The target was a bacterial methyltransferase of the TIGR04325 family: MNNCLRQIIKKITPPIFLDIFRRRISKYGFFGDFLTWKDAVNTSTGYNTNEIIKKVKQSLLKVKSGEAVYERDSVLFDKIHYSLPLLAGLLWFASQKGNRLNLIDFGGSLGGSYFQNRKFLLHLKELRWNIVEQEKMVKCGKKYFESEYIKFHFSLDDCIKEQNPDAILLSGVIQYIEKPYDLLKKIINYGLEFIIIDRTAFIKGDKDRLAVQKVSPKIYTASFPARFFSETKFLKYFERRYELVEEFDALDKDSANIPSRYKCFIFKIKDIK

The starting design was a 75-residue minibinder: MDSPEDLSELISELLRIIFRLLREQQRNNRGFYGDRDFFDRDDWDDDDRRRDRRYRRVRRVLFRLISYLMRLFSQ

The two are predicted to dock like this:
Amino acid sequence: MNNCLRQIIKKITPPIFLDIFRRRISKYGFFGDFLTWKDAVNTSTGYNTNEIIKKVKQSLLKVKSGEAVYERDSVLFDKIHYSLPLLAGLLWFASQKGNRLNLIDFGGSLGGSYFQNRKFLLHLKELRWNIVEQEKMVKCGKKYFESEYIKFHFSLDDCIKEQNPDAILLSGVIQYIEKPYDLLKKIINYGLEFIIIDRTAFIKGDKDRLAVQKVSPKIYTASFPARFFSETKFLKYFERRYELVEEFDALDKDSANIPSRYKCFIFKIKDIK
Amino acid sequence: MDSPEDLSELISELLRIIFRLLREQQRNNRGFYGDRDFFDRDDWDDDDRRRDRRYRRVRRVLFRLISYLMRLFSQ
């Protein structure tokens, strides 16, 4: 059996097109309550990785060029549905690191969050936006999207060794990982100064719920496992090493099929005495 | 403000205040947007529409404050 974490990372492809889907997920469904990941996978149709990468690439090339303004009404913030907690959190990290931001965007696809926020971050003395993704996405990102500010990496270990980052963002990604708590333990063990969990769904009680997400056919036909986390269980993983600085409702709205709340958590590593 | 460290510290403290303002704004509107997860905006009355306008205005002000603090970083 391959490295368990490598297998988990290979299974996060679905989250990778989340910039497109996040605006639409509330209209499409989450179904079931599966005992094992294998059962959820067996109930799923899967997805076409190449088709997803193509659609995300086409969308983000318009962002990169400025054709999309993101337009514009200029000034507008609400038009793009910025996450103010995320933007403020990133700037707060930078204010504590000498006006510099060196961030891992784990499962960040082709960099939608970077492009969404870059005009507010380019004034920093240094900006390193490090995407960690699976092989096909990284190859596409390196070919079309790398710059002095955004880089693509095949693994967390390689990224950390090469870039020595201060912070990690998991935005809409950990719900699609087969063994999310093994990943959280690894992330916490790196001891990065800041962690943001964003766009992740939480439920009451002490048990996670494993569902299958069915994507709108208007985007493309796909379904894949998705997990709703017990908030209490999830937060306990951080308690020894991290302070919960603040929590917010995320931009995503609750799923109609499963009572849940999408949240953003901002953590800072505790001082060691 | 004598040094870059002093400016960074001031900005850090202002951003912590902005965190609290953002959280309070969300709490104040939680029953309006979040608990009405399938609300039909066609059913909004005049009070709902005024609350929505105030919410958007507060968000815009907070975003302008964040943008201003970001600009101070460049100095």
């Amino acid at each position: 059996m391959n490295n368990c974490l490598r297998q988990i990372i290979k299974k996060i492809t679905p989250p990778i097109f989340l910039d497109i889907f996040r605006r639409r997920i509330s209209k499409y469904g989450f179904f079931g309550d599966f005992l094992t990941w294998k059962d959820a996978v067996n109930t799923s149709t899967g997805y076409n990785t190449n088709e997803i990468i193509k659609k995300v690439k086409q969308s983000l090339l318009k962002v990169k060029s400025g054709e999309a303004v993101y337009e514009r009404d200029s000034v507008l913030f609400d038009k793009i549905h910025y996450s103010l907690p995320l933007l403020a959190g990133l700037l707060w990290f930078a204010s504590q690191k000498g006006n510099r931001l060196n961030l891992i965007d784990f499962g960040g696809s082709l960099g939608g969050s970077y492009f969404q926020n870059r005009k507010f971050l380019l004034h920093l003395k240094e900006l390193r936006w490090n995407i960690v993704e699976q092989e096909k996405m990284v190859k596409c990102g390196k070919k079309y999207f790398e710059s002095e500010y955004i880089k693509f990496h095949f693994s967390l270990d390689d990224c950390i060794k090469e870039q020595n980052p201060d912070a990690i963002l998991l935005s809409g990604v950990i719900q699609y990982i087969e063994k999310p708590y093994d990943l959280l333990k690894k992330i916490i063990n790196y001891g990065l100064e800041f962690i943001i969990i964003d766009r992740t769904a939480f439920i009451k009680g002490d048990k996670d719920r494993l569902a299958v997400q069915k994507v709108s056919p208007k985007i493309y036909t796909a379904s894949f496992p998705a997990r709703f986390f017990s908030e209490t269980k999830f937060l306990k993983y951080f308690e020894r090493r991290y302070e919960l600085v603040e929590e917010f409702d995320a931009l995503d709205k609750d799923s109609a099929n499963i009572p849940s709340r999408y949240k953003c958590f901002i953590f800072k590593i505790k001082d060691i005495k | 403000m004598d040094s870059p460290e002093d400016l960074s510290e001031l900005i850090s403290e202002l951003l912590r205040i902005i965190f609290r303002l953002l959280r309070e704004q969300q709490r104040n509107n939680r029953g309006f947007y979040g608990d009405r997860d399938f609300f039909d905006r066609d059913d909004w009355d005049d009070d709902d529409r005024r609350r929505d306008r105030r919410y958007r205005r507060v968000r815009r002000v907070l975003f302008r404050l964040i943008s201003y603090l970001m600009r101070l970083f460049s100095q």

The site centred on a helical stretch of the target carrying L84, L87, A88, L91, W92 and S95. On one side lay strand residues, including E246, F248 and D249; on the other lay F120, H123 and L124. The binder's first helix ran from target W92 toward the strands, while its third helix lay along target L84, L87, L91 and F120.

All structures and outcomes here were computed, with no affinity measurements behind them. Each design was made from the best one so far, called the baseline, and compared with it.

The first design carried Y33R, which pushed predicted binding essentially nowhere. The tyrosine, in a binder loop, had only grazed target K253. The arginine formed a salt bridge with target D19 but also came close to the positively charged target R22, so attraction and repulsion may have cancelled. Elsewhere, binder F73 gained a contact with target A94, and binder R23 stopped packing against target E246. The starting design remained the baseline.

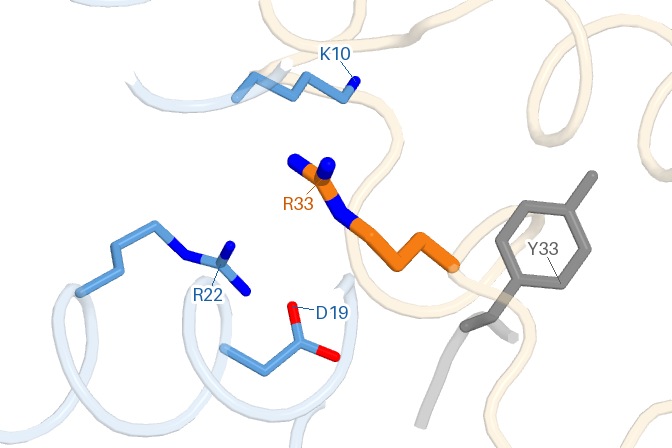
Y33R near target K10, D19 and R22, with the old binder laid onto the new pose, the old side chain in gray, the new one in orange and target residues in blue. Here and below, any dashes link polar atoms that lie close in one sampled model; the text goes by what most predictions agree on, which may be fewer bonds.

Once F63L was made, the predicted interaction with the target was strengthened. In the binder's third helix, the phenylalanine had touched target F77, Y82, L84, L87 and F120. The leucine kept Y82, L84 and F120 and gave up the others, so additional contacts could not explain the gain. A smaller side chain that was still hydrophobic may simply have fitted more comfortably among these residues. This design became the baseline.

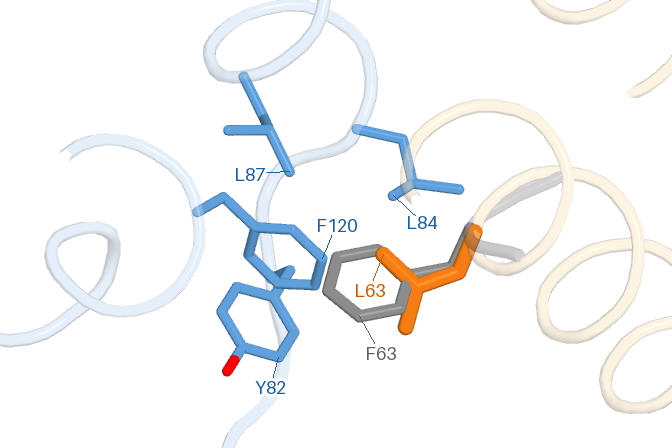
F63L beside target Y82, L84, L87 and F120, with the old binder laid onto the new pose.

When introduced into this binder, Q26R severely impaired predicted binding, and the complex could no longer be modelled with confidence. The glutamine, in the first helix, had packed against target F248 and D249 and formed a hydrogen bond to the backbone of D249. An arginine might seem a natural partner for an aspartate, but a bond to the backbone depends on exact reach and orientation, which the longer side chain probably could not reproduce. The substitution was discarded.

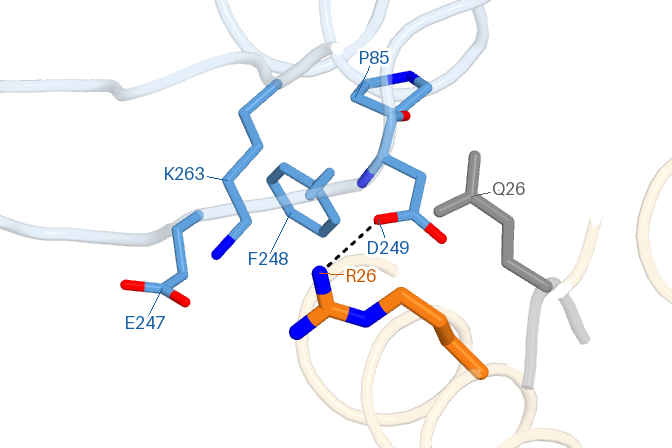
Q26R with target P85, E247, F248, D249 and K263.

R59M, M70S and F73M, placed together in the baseline, shifted predicted binding sharply for the worse and left no reliable pose. All three lay in the third helix. Binder R59 had hydrogen-bonded to the backbone of target Y82 and packed against L84. Binder M70 had touched target L91, F120, H123 and L124, and binder F73 had touched target S95, N99 and L124. Methionine cannot supply the arginine's side-chain hydrogen bond, but this design alone could not assign the loss to any one substitution. The baseline stayed as it was.

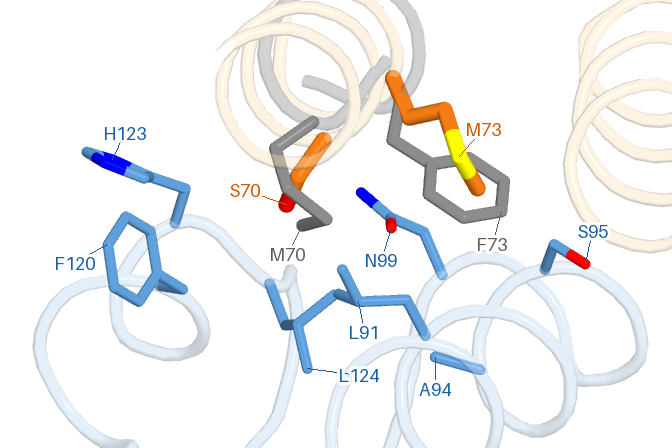
F73M and M70S among target L91, A94, S95, N99, F120, H123 and L124.

The combination of F19Y, L22I and L63E drove predicted binding steeply downward, again without a dependable pose. Binder F19 had sat among target A88, G89, W92, E246, F248 and I266. Binder L22 had bridged target L84 and F248, and binder L63 had rested on target Y82, L84 and F120. The substitutions added a hydroxyl, moved a side-chain branch and introduced a charge, all in largely nonpolar surroundings. Burying polar groups without partners is costly, though the individual effects could not be separated. None was kept.

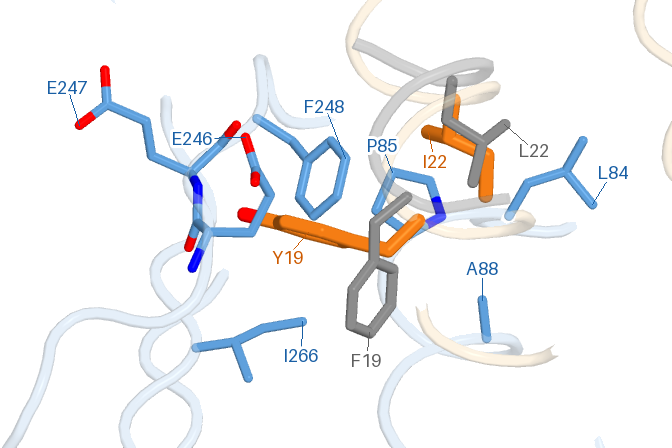
F19Y and L22I near target L84, A88, F248 and I266, with the variant laid onto the earlier design's pose.

After S8F was made, the predicted interaction remained about as it was in the baseline. The serine, early in the first helix, had scarcely reached target S95, whereas the phenylalanine packed against target G98 and N99. A glycine and a polar asparagine at the rim of the site probably offered the ring little hydrophobic surface to bury. The new contacts brought no clear benefit, and S8 was retained.

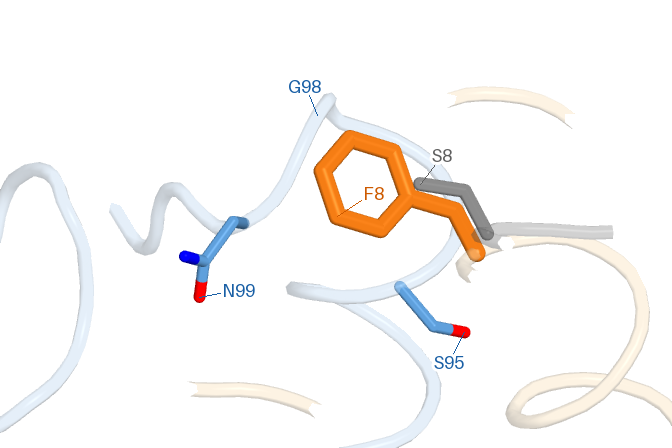
S8F beside target S95, G98 and N99.

Introducing L15V impaired modelled binding. From the first helix, the leucine had packed against both L91 and W92 of the target. The valine touched only W92, and the binder shifted its pose. Valine is also hydrophobic, but it is shorter and less favorable in a helix, and it apparently lacked the reach to fill this space. The baseline kept L15.

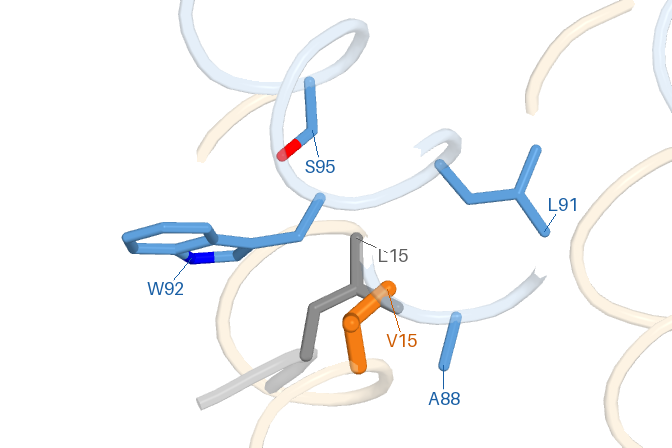
L15V with target A88, L91, W92 and S95.

S12Y, Q26N and D43T, when placed in the baseline, made predicted binding much worse, and no convincing pose emerged. Binder S12 had hydrogen-bonded to target W92, and binder Q26 to the backbone of target D249. Binder D43, in the second helix, had formed a salt bridge with target R6 and a backbone hydrogen bond to target K10. Asparagine keeps glutamine's amide on a shorter arm, so a loss of reach would fit the earlier result at position 26. The added bulk at 12 or the lost charge at 43 could also have been responsible. All were set aside.

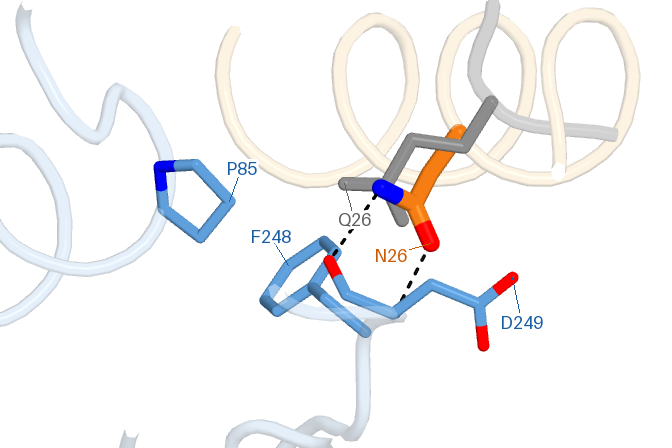
Q26N near target P85, F248 and D249.

Together, R23Y, I66K and S74V pushed computed binding far downward and left the binder's placement uncertain. Binder R23 had formed a salt bridge with target E246 and packed against F248, binder I66 had rested on target L87, and binder S74 had only brushed target H123. Tyrosine could not preserve the ion pair, and lysine brought a charge to a hydrophobic patch. Either could plausibly have done harm, but neither was isolated. The baseline was unchanged.

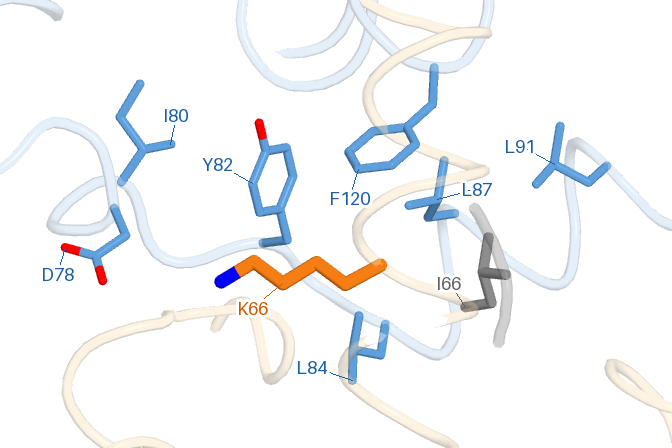
I66K near target Y82, L84, L87, L91 and F120, with the variant laid onto the earlier design's pose.

Once S12T, L15V and F38L were made, the predicted interaction was badly undermined, with no trustworthy pose. L15V had already been unfavorable alone, when it lost contact with target L91, but the decline here was larger. Threonine kept the hydroxyl that binder S12 had offered to target W92 while adding a branch, and binder F38, in the second helix, had made no consistent contact with the target. The contacts did not reveal which addition deepened the loss. This design was also dropped.

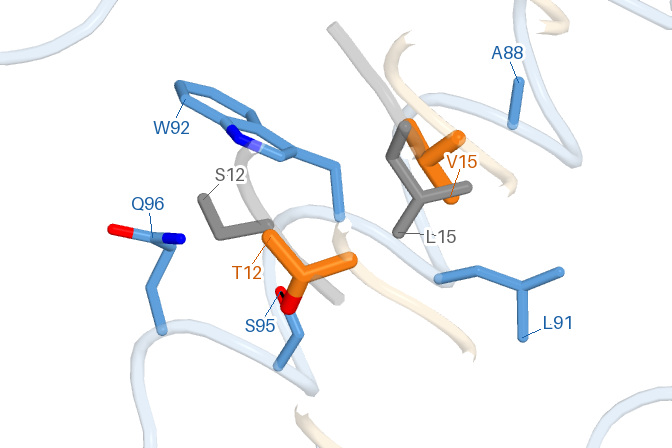
L15V and S12T beside target A88, L91, W92, S95 and Q96.

When introduced into the baseline, F73H greatly impaired predicted binding. Near the end of the third helix, the phenylalanine had packed against target S95, N99 and L124, with its backbone hydrogen-bonded to N99. The histidine still touched S95 and N99 and hydrogen-bonded to N99, but it lost L124. Binder I66 also lost target L87, and binder M70 lost target H123, although binder F38 gained target H81. The smaller, more polar ring seemed to anchor this helix poorly, and F73 stayed in the baseline.

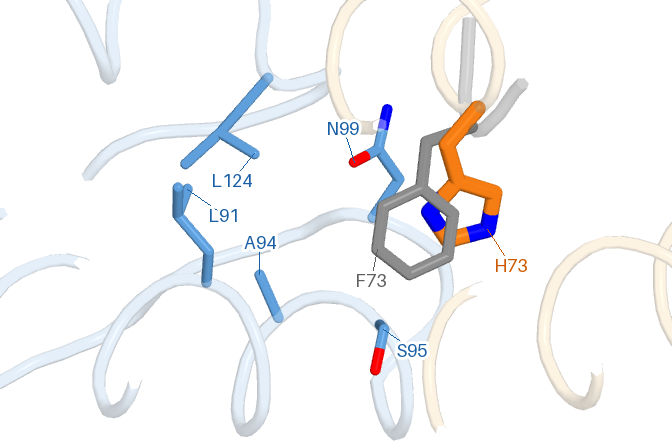
F73H among target L91, A94, S95, N99 and L124.

I66Q shifted predicted binding very unfavorably, and no pose could be assigned with confidence. The isoleucine had packed against target L87 from the middle of the third helix. Glutamine put an amide against this nonpolar surface, where it would have to shed water with little in return. Together with the earlier design containing I66K, this suggested that position 66 needed a hydrophobic side chain. The isoleucine was retained.

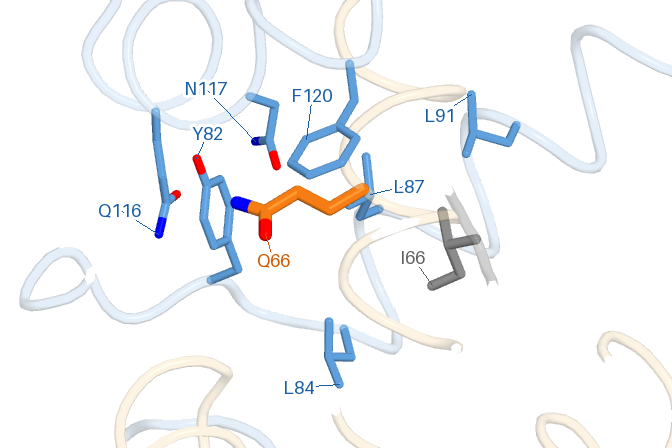
I66Q near target L84, L87, L91 and F120, with the variant laid onto the earlier design's pose.

D37P pushed predicted binding downward. The aspartate, in a binder loop, had formed a salt bridge with target K253, whereas the proline made only glancing contact with target R72. The pose shifted, and binder I66 lost its packing against target L87. Proline both removes the charge and restricts the backbone, and either effect could have displaced the binder. The substitution was not carried forward.

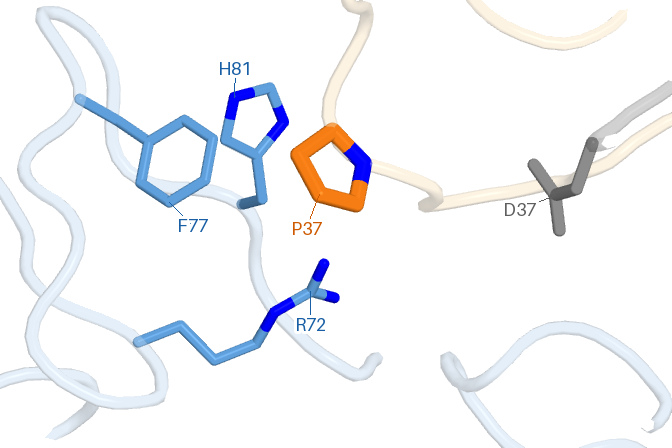
D37P near target R72, F77 and H81, with the old binder laid onto the new pose.

With S12W, R23K and S74H in place, the modelled interaction was severely undermined and had no credible pose. Tryptophan put a large ring where binder S12 had hydrogen-bonded to target W92. Lysine kept the charge of binder R23 but lacked the flat guanidinium group that could pair with target E246 beside F248. Histidine enlarged binder S74, which had hardly met target H123. Their contributions could not be told apart, and the baseline stood.

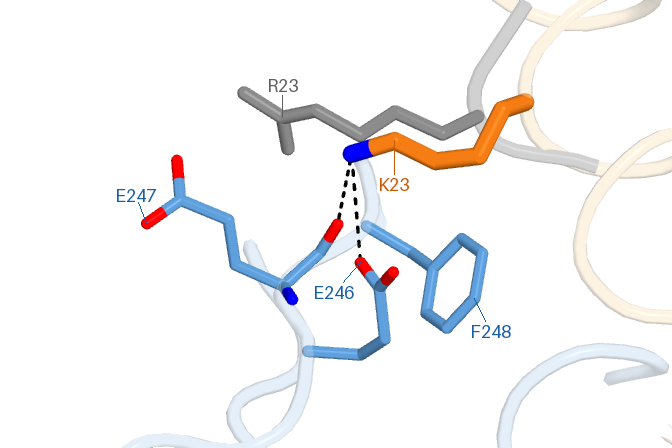
R23K with target E246, E247 and F248.

When introduced together, R64E, M70S and F73M improved predicted binding. Position 64 made no consistent target contact before or after. The serine at 70 gave up the methionine's contacts with target H123 and L124, but kept L91 and hydrogen-bonded to the backbone of F120. The methionine at 73 preserved the phenylalanine's contacts and added target L91 and A94. Meanwhile, binder I66 gained target L84, binder S67 gained target F120, and binder R71 gained target H123, suggesting that the third helix had settled more closely. This design became the baseline.

The same M70S and F73M had fared far worse in the company of R59M. That contrast pointed to the loss of binder R59 as the earlier problem, although a benefit from R64E could not be excluded. No single substitution could be credited with the improvement.

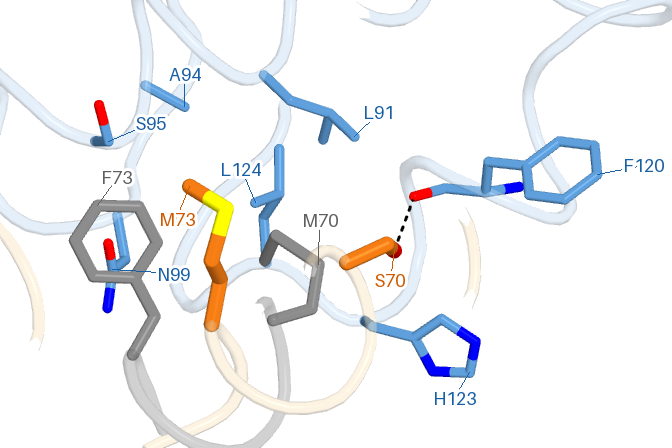
F73M and M70S with target L91, A94, S95, N99, F120, H123 and L124.

R60A, when placed in this baseline, left predicted binding about where it was. Neither the arginine nor the alanine made a lasting contact with the target, and alanine is well suited to a helix, so little was probably disturbed. The substitution was not adopted.

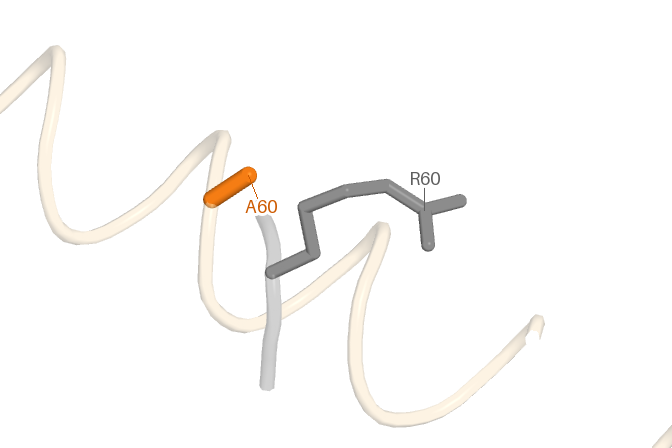
R60A, with no target residue close enough to be drawn.

The best design overall carried F63L, R64E, M70S and F73M. It had a confidently modelled interface and was predicted to bind far better than the starting design.

Its sequence was: MDSPEDLSELISELLRIIFRLLREQQRNNRGFYGDRDFFDRDDWDDDDRRRDRRYRRVRRVLLELISYLSRLMSQ

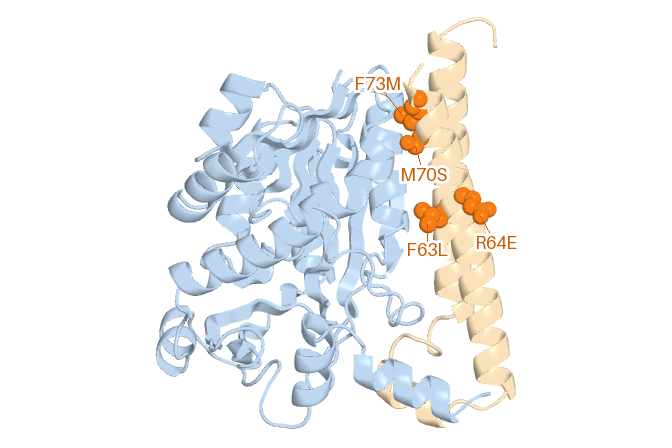
The whole final complex, with the target in pale blue, the binder in pale orange and the side chains that differ from the start as orange spheres.

The predictions favored a binder that covered the target's nonpolar surface with two helices and made well-placed polar contacts around it. In the first helix, binder L15 needed enough length to reach target L91 and W92, and binder Q26 supplied a hydrogen bond to the backbone of target D249. Binder F19 and L22 filled the space between the target's helix and strands, flanked by binder S12 at target W92 and binder R23 at target E246. These four were changed only in combinations, so their individual requirements remained uncertain.

In the third helix, the predictions favored leucine over phenylalanine at 63, against target Y82, L84 and F120, and a hydrophobic residue at 66. They also favored serine at 70 with methionine at 73, in a design that had E64 and kept R59 bonded to the backbone of target Y82. They disfavored polar replacements at 66, histidine at 73, valine at 15, arginine at 26 and proline at 37. Extra contacts from positions 8 and 33 brought no clear predicted gain: how well a side chain fitted appeared to matter more than how much of the target it touched.